# Fitting a nanobody to a DUF2185 domain

A protein surface that mixes oily side chains with acidic ones poses a chemical problem. Covering the oily groups releases water favorably, but taking water away from a charge is costly unless a partner makes up for it. The site considered here, on a DUF2185 domain-containing protein from Mesorhizobium, has both kinds of group, and the binder is a nanobody (VHH).

Target sequence: MTAGDPDWLFDDPPNMAVFTIHQIIKGEHIVDYVAHDGDDGAWQFLNRTVDFKMADAMLVGLSEMVKLDSSLRELWDLPYGWCAWRDGKDQPWHRAVKEPKEE

Starting nanobody: QGQLVESGGGLVQPGGSLRLSCADAGSISDFLILGWYRQAPGKERELVARIYFGGGIEYADFVKGRFTISRDNAKSTLYLQMNSLKPEDTAMYYCAKKVWESGLITKTYWGQGTRVTVSA

Here is the predicted structure of the unmutated complex.
């Protein structure tokens, strides 16, 4: 498998490890919150209504998240330190600065 | 709590070794990432090595097998064994711990840094 997919929009490689939770991987909840962390470039794909703990954490490939929910491709250009959220699967993404670049 | 204290830096000749330690006054049991980063004068901070919560380890390409990250949970300590040191390894070395602090909020706790100087 190669990272040469012509439809791959993210700067990060498809096999980059990203954070999510069991509840999303199991299909119990949608991704409604995405963070692109400013300090290390990590991606987090979460749900704001789940009271998740560290025990719920999962590492998956970035491409696996996109396969799970193709709407995540819209966030290919979400800058470092920004987050995005939506109010439901059919709703538009909203974006905001979460953390400014470090002092 | 998030107090991280590095030690073990110093002056060493090329080819030498150092072992850096990072003590966490709290605990290193609940983390997304534990890692070592470095910053040379005039450069941006860069990853050296990190451990993910599932045990996976990642090294920067420049490490090329020369450094080993490890931890001792009983001592709440993260280590970086640095072998075959080169002048280009000269930098301030920082340990860091990333956690989910409150639901969606992540926080990275940084140590104060320990200086490594590799000079002929």
């Amino acid at each position: 498998m190669t990272a040469g997919d012509p439809d791959w929009l993210f700067d990060d490689p498809p096999n980059m490890a990203v954070f999510t939770i069991h509840q999303i991987i199991k299909g119990e909840h949608i991704v409604d919150y995405v963070a692109h962390d400013g300090d290390d470039g990590a991606w987090q794909f979460l749900n704001r209504t789940v009271d998740f703990k560290m025990a719920d954490a999962m590492l998956v490939g970035l491409s696996e998240m996109v396969k799970l929910d193709s709407s995540l491709r819209e966030l290919w250009d979400l800058p470092y330190g920004w987050c995005a959220w939506r109010d439901g699967k059919d709703q538009p993404w909203h974006r905001a600065v979460k953390e400014p670049k470090e002092e | 709590q998030g107090q991280l204290v590095e030690s073990g830096g110093g002056l060493v000749q090329p080819g030498g070794s150092l072992r850096l330690s990072c003590a966490d006054a709290g605990s290193i049991s609940d983390f997304l990432i534990l890692g070592w980063y470095r910053q040379a004068p005039g450069k941006e901070r860069e990853l050296v090595a990190r451990i993910y919560f599932g045990g996976g380890i990642e090294y920067a390409d420049f490490v090329k097998g020369r450094f080993t990250i490890s931890r001792d949970n009983a001592k709440s300590t993260l280590y970086l064994q640095m072998n075959s040191l080169k002048p280009e390894d000269t930098a301030m070395y920082y340990c860091a711990k990333k956690v989910w602090e409150s639901g969606l909020i992540t926080k990275t706790y940084w140590g104060q840094g320990t200086r490594v100087t590799v000079s002929a």

All structures and changes in binding here come from computation, not measurement. Residues are numbered sequentially along each chain, not by an antibody scheme, and belong to the nanobody unless marked as the target's. Each mutant is made from, and compared with, the best design so far, called the working design.

## F53A

Is F53A predicted to compromise recognition of the target?

Result: Yes, predicted recognition suffers. In CDR2, the F53 ring lies against target F19, A57, M58 and L59, a hydrophobic patch. The alanine mutant cannot be placed reliably, but a lone methyl group is probably too small to cover this surface. F53 stays.

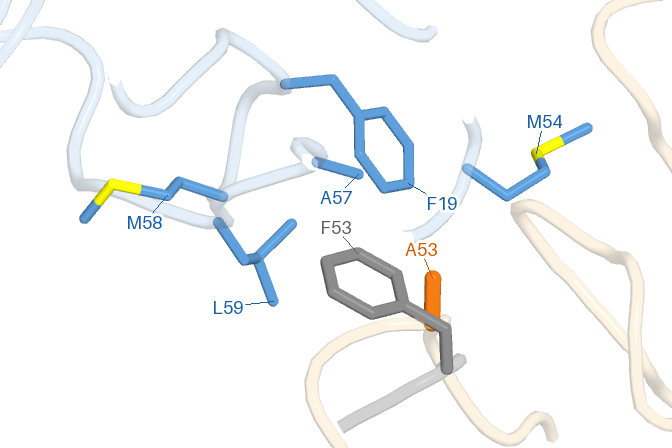
F53A beside target F19, M54, A57, M58 and L59, with the old side chain gray, the new one orange and target residues blue. Only one of the repeated predictions is pictured each time, with dashes for its possible hydrogen bonds; some don't hold up in repeat predictions, and the text doesn't count them.

## L32V

True or false: L32V makes the nanobody a weaker predicted binder?

Result: True, it is predicted to be far weaker. L32 in CDR1 touches target F19 and M54, and with valine no dependable complex emerges. Valine is also hydrophobic, so its shorter reach or its branching near the backbone is the likely trouble.

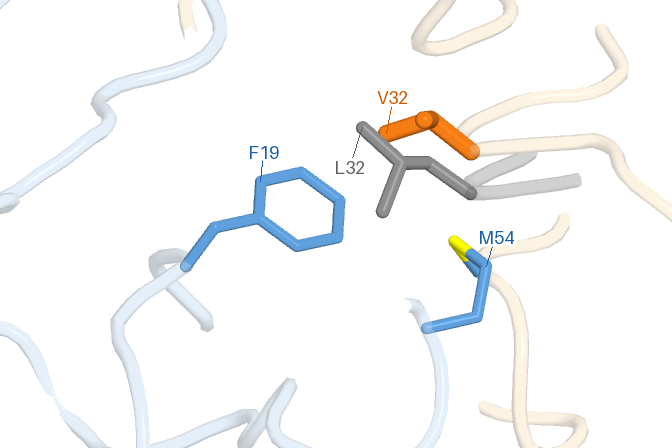
L32V with target F19 and M54.

## R50E

What is the expected binding outcome of R50E?

Result: Binding is expected to fall sharply. R50 in CDR2 only grazes target D40, and the mutant's position on the target is uncertain. Reversing the charge plausibly brings repulsion from that aspartate, since charges interact even without close packing.

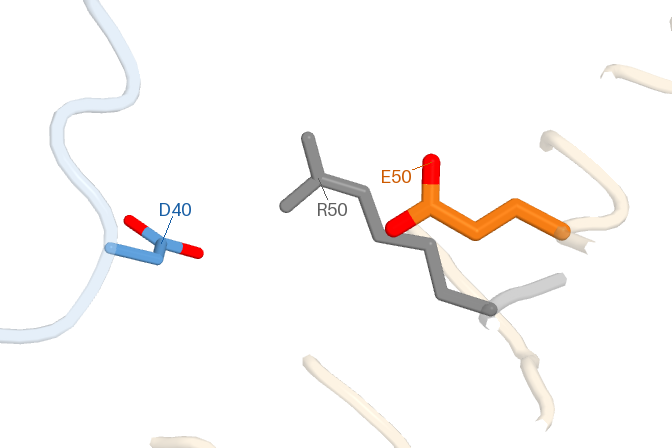
R50E near target D40.

## L104M

Is the L104M mutant predicted to bind more strongly?

Result: No, it appears comparable. Either side chain at this CDR3 position rests against target Y33, L46, R48 and F52, although with methionine W100 loses touch with target I21. The site seems to accept either similarly sized nonpolar group. The working design keeps leucine.

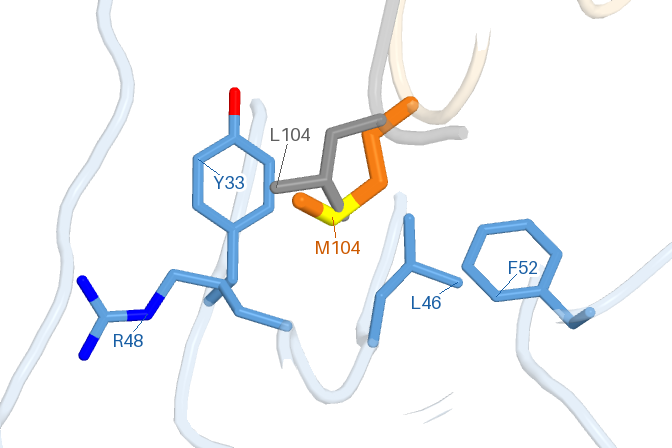
L104M among target Y33, L46, R48 and F52.

## G54D

What impact does G54D have on computed binding strength?

Result: Computed binding strength increases. Glycine at this CDR2 position has no lasting contact, and aspartate merely brushes target L59, so the contacts do not explain the gain. An effect on loop shape is one possibility. G54D enters the working design.

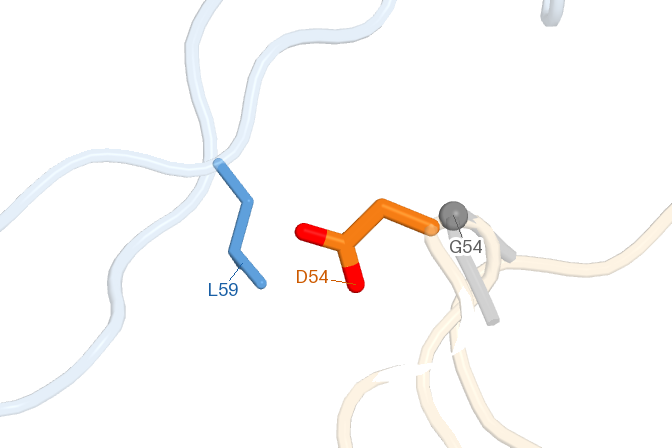
G54D near target L59.

## W100N

Does W100N compromise modelled recognition of the target?

Result: Yes, modelled recognition is poorer. W100 in CDR3 spreads across target I21, L46, F52, M54 and A57 and hydrogen-bonds to target Q44. Asparagine keeps only target F52, touching it and hydrogen-bonding to its backbone. L32 gains contact with that residue while L104 loses it. The new bond apparently cannot make up for a broad aromatic face.

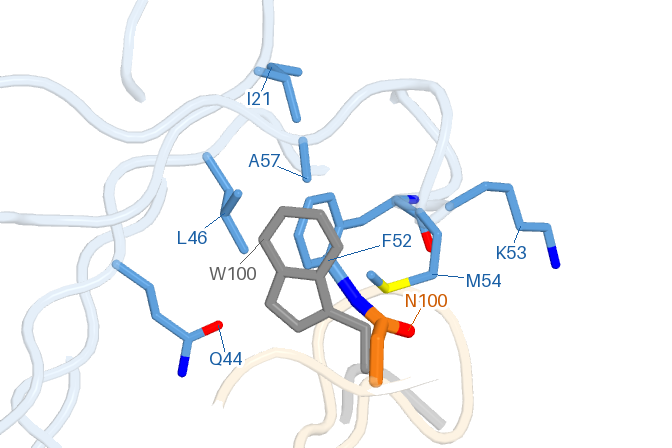
W100N with target I21, Q44, L46, F52, K53, M54 and A57.

## L32G/F53H

True or false: L32G/F53H weakens predicted binding?

Result: True, and by a wide margin. L32 and F53 both meet target F19, and between them also cover target M54, A57, M58 and L59. The mutant has no trustworthy docked arrangement. Removing one side chain and making the other more polar probably uncovers the patch, though the share due to each is unknown.

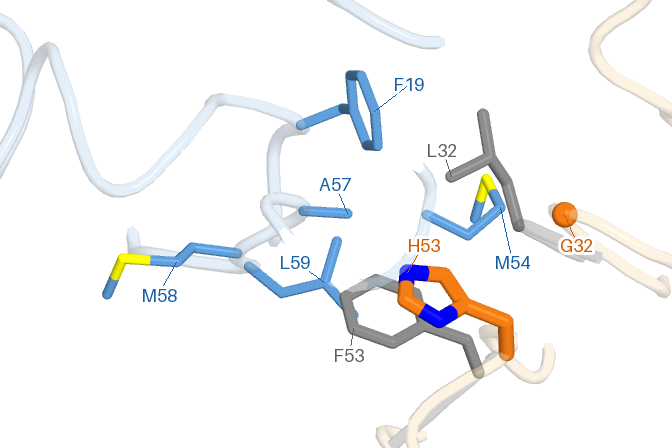
L32G/F53H with target F19, M54, A57, M58 and L59.

## D54W

What is expected to happen to binding with D54W?

Result: Greatly diminished binding is expected. D54 makes only glancing contact with target L59, and the tryptophan mutant cannot be positioned with confidence. A nearby leucine might seem to invite a large ring, but the bulk may crowd the interface or distort CDR2.

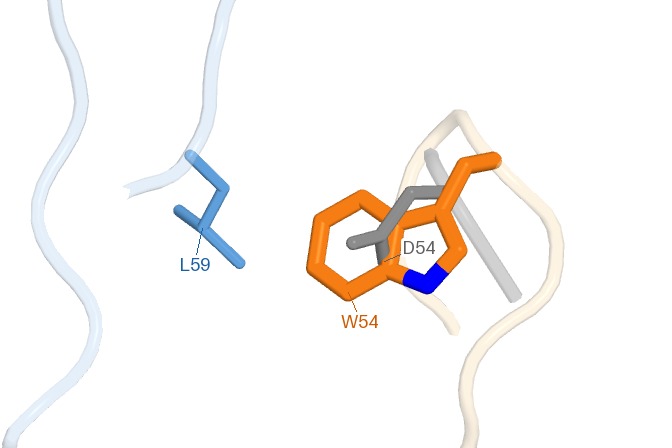
D54W near target L59.

## Y52Q

Is the Y52Q mutant predicted to hold the target more tightly?

Result: No, it appears to bind much more weakly. In the working design, Y52 of CDR2 leans on target A17, F19 and L59. Where glutamine would sit is unresolved, but a flexible amide is probably a poor substitute for a flat ring on these nonpolar residues.

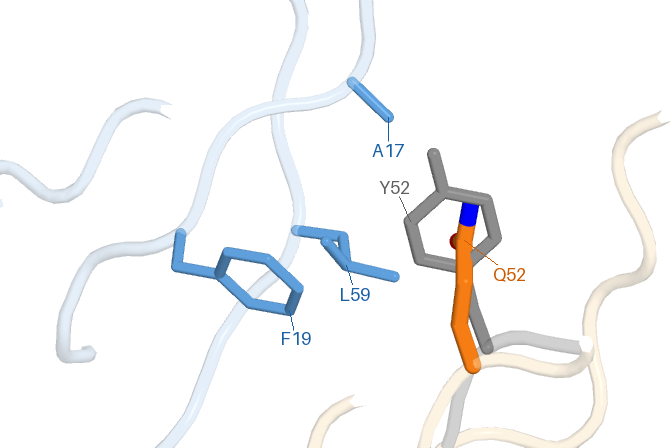
Y52Q with target A17, F19 and L59.

## D54Y

How does D54Y affect computed binding strength?

Result: Computed strength drops steeply. Aspartate lies just within reach of target L59, whereas tyrosine yields no reliable complex. As with tryptophan, the position seems to resist an aromatic ring, and losing the negative charge may also matter. D54 stays.

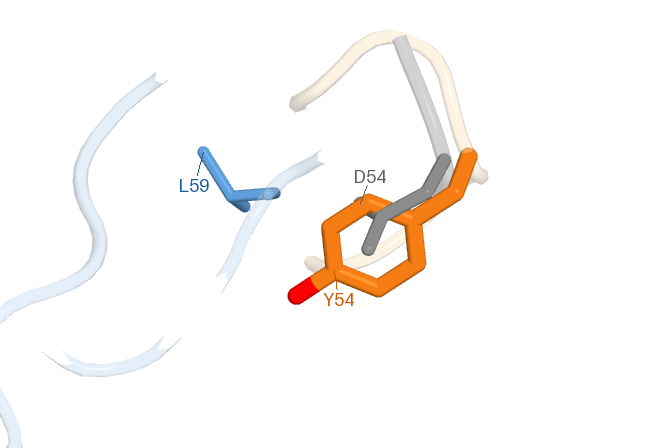
D54Y near target L59.

## K98F

Is K98F expected to impair recognition of the target?

Result: Yes, predicted recognition is severely impaired. K98 in CDR3 forms salt bridges with target D37, D39 and D40. The mutant's binding geometry is uncertain, but phenylalanine cannot form such bridges and would presumably leave the acidic cluster facing an uncharged, oily ring.

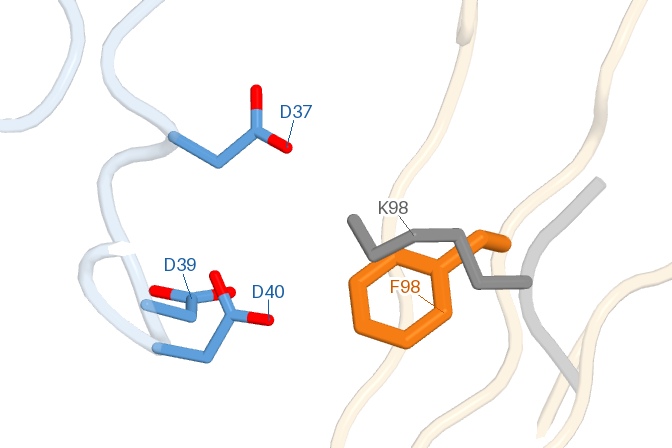
K98F with target D37, D39 and D40.

## D54L/W100V

True or false: D54L/W100V gives a weaker binder in the prediction?

Result: True, a much weaker one, with no credible placement on the target. Valine lacks the ring with which W100 spans the hydrophobic surface and bonds to target Q44, while leucine removes the charge near target L59. Earlier mutants show both positions to be sensitive, so either replacement or both could be responsible.

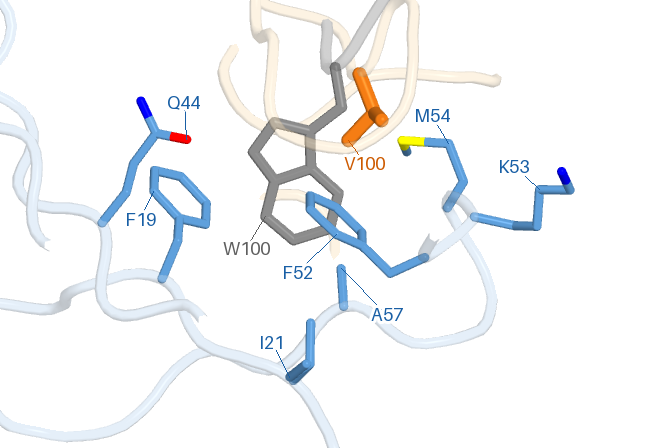
The W100V replacement with target F19, I21, Q44, F52, K53, M54 and A57.

## R50K

What binding outcome is expected from R50K?

Result: Improved binding is expected. Lysine, like arginine, only skims target D40, so the contacts leave the improvement unexplained. Taken with R50E, it suggests that positive charge suits this spot and that the slimmer lysine may fit more easily. R50K joins G54D in the working design.

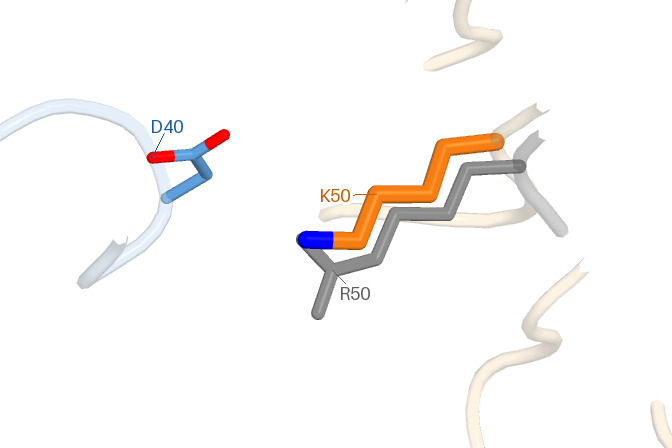
R50K near target D40.

## W100F/G103N

Is the W100F/G103N mutant predicted to bind more strongly?

Result: No, it appears about equal. F100 retains target L46 and F52 but gives up target I21, M54 and A57 and the bond to target Q44. Also in CDR3, G103 hardly reaches target F52, whereas N103 presses against it and hydrogen-bonds to target D51 and the backbone of target V50.

Elsewhere, F53 gains target M54, L104 loses target F52, and T106 switches its hydrogen bond from target Q44 to target D37. Gains may offset losses, but neither replacement is tested alone. Neither is kept.

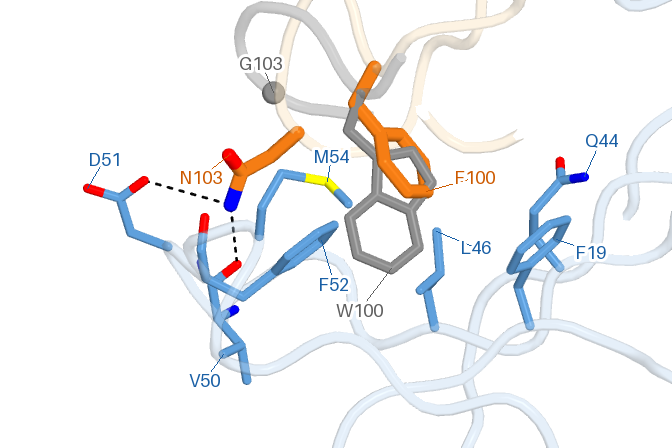
W100F/G103N with target F19, Q44, L46, V50, D51, F52 and M54.

## F53W/V99I

What does F53W/V99I do to modelled binding strength?

Result: Modelled strength decreases greatly. W53 keeps the partners of phenylalanine and adds target M54. In CDR3, V99I removes a faint contact with that same methionine, and W100 loses target I21. The larger ring may disturb its neighbors, but these modest shifts do not clearly explain so large a loss or assign it to either replacement.

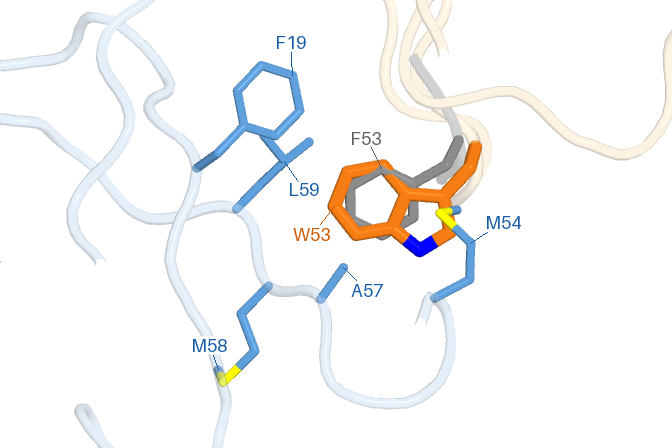
The F53W replacement with target F19, M54, A57, M58 and L59.

## G56L/G103P

Does G56L/G103P compromise predicted recognition?

Result: No, predicted recognition improves. G56 in CDR2 has no stable partner, while L56 settles against target L59. P103 turns a marginal contact with target F52 into packing against target D51 and F52. Both add nonpolar surface, and proline may also stiffen CDR3, but their contributions cannot be separated. Both enter the working design.

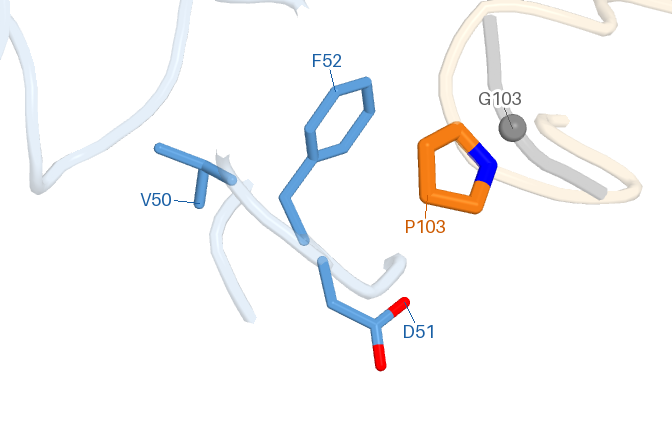
The G103P replacement with target V50, D51 and F52.

## D30N/F53L

True or false: D30N/F53L lowers predicted affinity?

Result: False; predicted affinity hardly shifts. Position 30 in CDR1 touches target M54 as either acid or amide. L53 holds on to target F19, A57 and L59 but loses target M58, and D54 now sits more firmly against target L59. In this pairing, leucine seems to supply enough hydrophobic cover. The working design is unchanged.

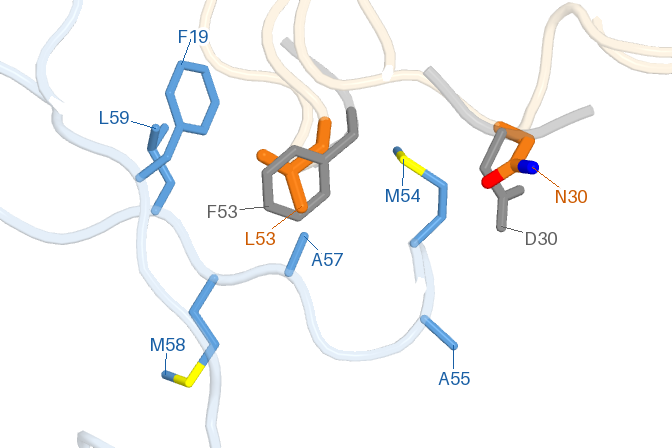
D30N/F53L with target F19, M54, A55, A57, M58 and L59.

## P103A

What is the expected effect of P103A on binding?

Result: Binding is expected to stay about the same. Alanine meets target D51 and F52 just as proline does, which suggests that the proline ring is not essential and a small side chain serves as well. P103 is retained.

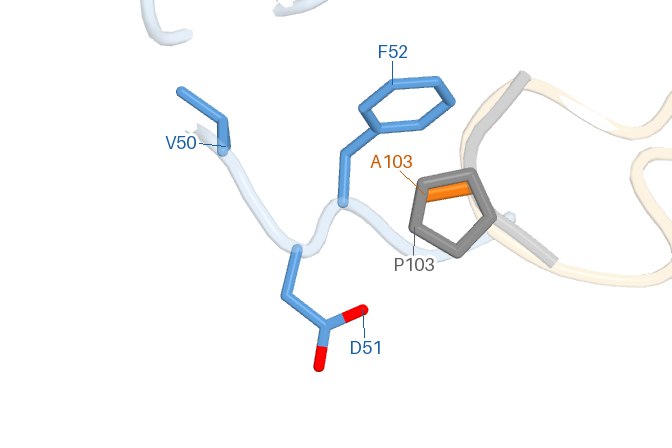
P103A with target V50, D51 and F52.

## L32F

Is the L32F mutant predicted to be a stronger binder?

Result: No, it appears far weaker. F32 keeps target F19 but loses target M54. Around it, I33 and Y52 part from target F19, W100 trades target I21 for target F19, and F53 picks up target M54. The ring seems to disrupt the shared packing. Together with L32V, this points to a close fit for leucine.

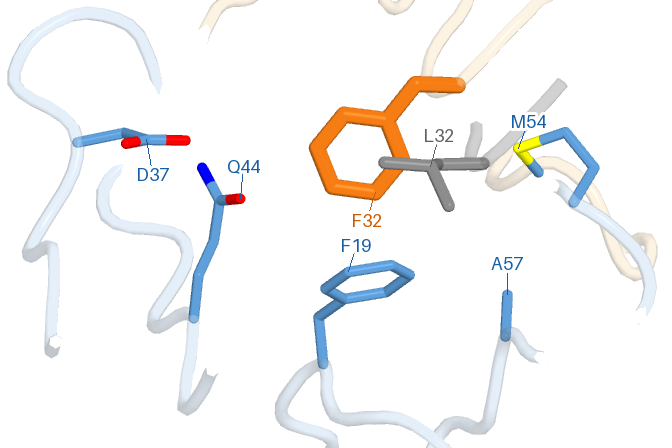
L32F with target F19, D37, Q44, M54 and A57.

## R50K/G54D/G56L/G103P

The best design overall carries these four replacements. It is predicted to bind far better than the starting nanobody, and its interface is modelled with confidence.

Final sequence: QGQLVESGGGLVQPGGSLRLSCADAGSISDFLILGWYRQAPGKERELVAKIYFDGLIEYADFVKGRFTISRDNAKSTLYLQMNSLKPEDTAMYYCAKKVWESPLITKTYWGQGTRVTVSA

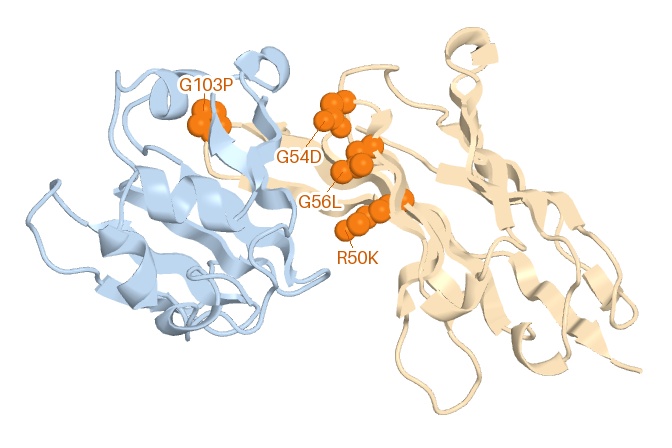
The whole final complex, with the target pale blue, the nanobody pale orange and the side chains that differ from the start as orange spheres.

## What this target wants from a binder

The predictions favor closely fitted hydrophobic cover around target F19 and L59: leucine at binder position 32, tyrosine at 52 and phenylalanine at 53, where leucine is tolerated alongside D30N. On the neighboring surface around target L46 and F52, they favor tryptophan at 100, which combines broad packing with a hydrogen bond, and leucine or methionine at 104.

Opposite target D37, D39 and D40, the favored chemistry is positive charge, with lysine at both 98 and 50. At the margins, the predictions prefer aspartate at 54, and leucine at 56 together with proline or alanine at 103.

Changes to avoid are an acid at 50, an oily ring at 98, aromatic bulk at 54, and small or polar substitutes for the central hydrophobic residues. Larger is not reliably better either: at position 32, both valine and phenylalanine sharply reduce predicted binding.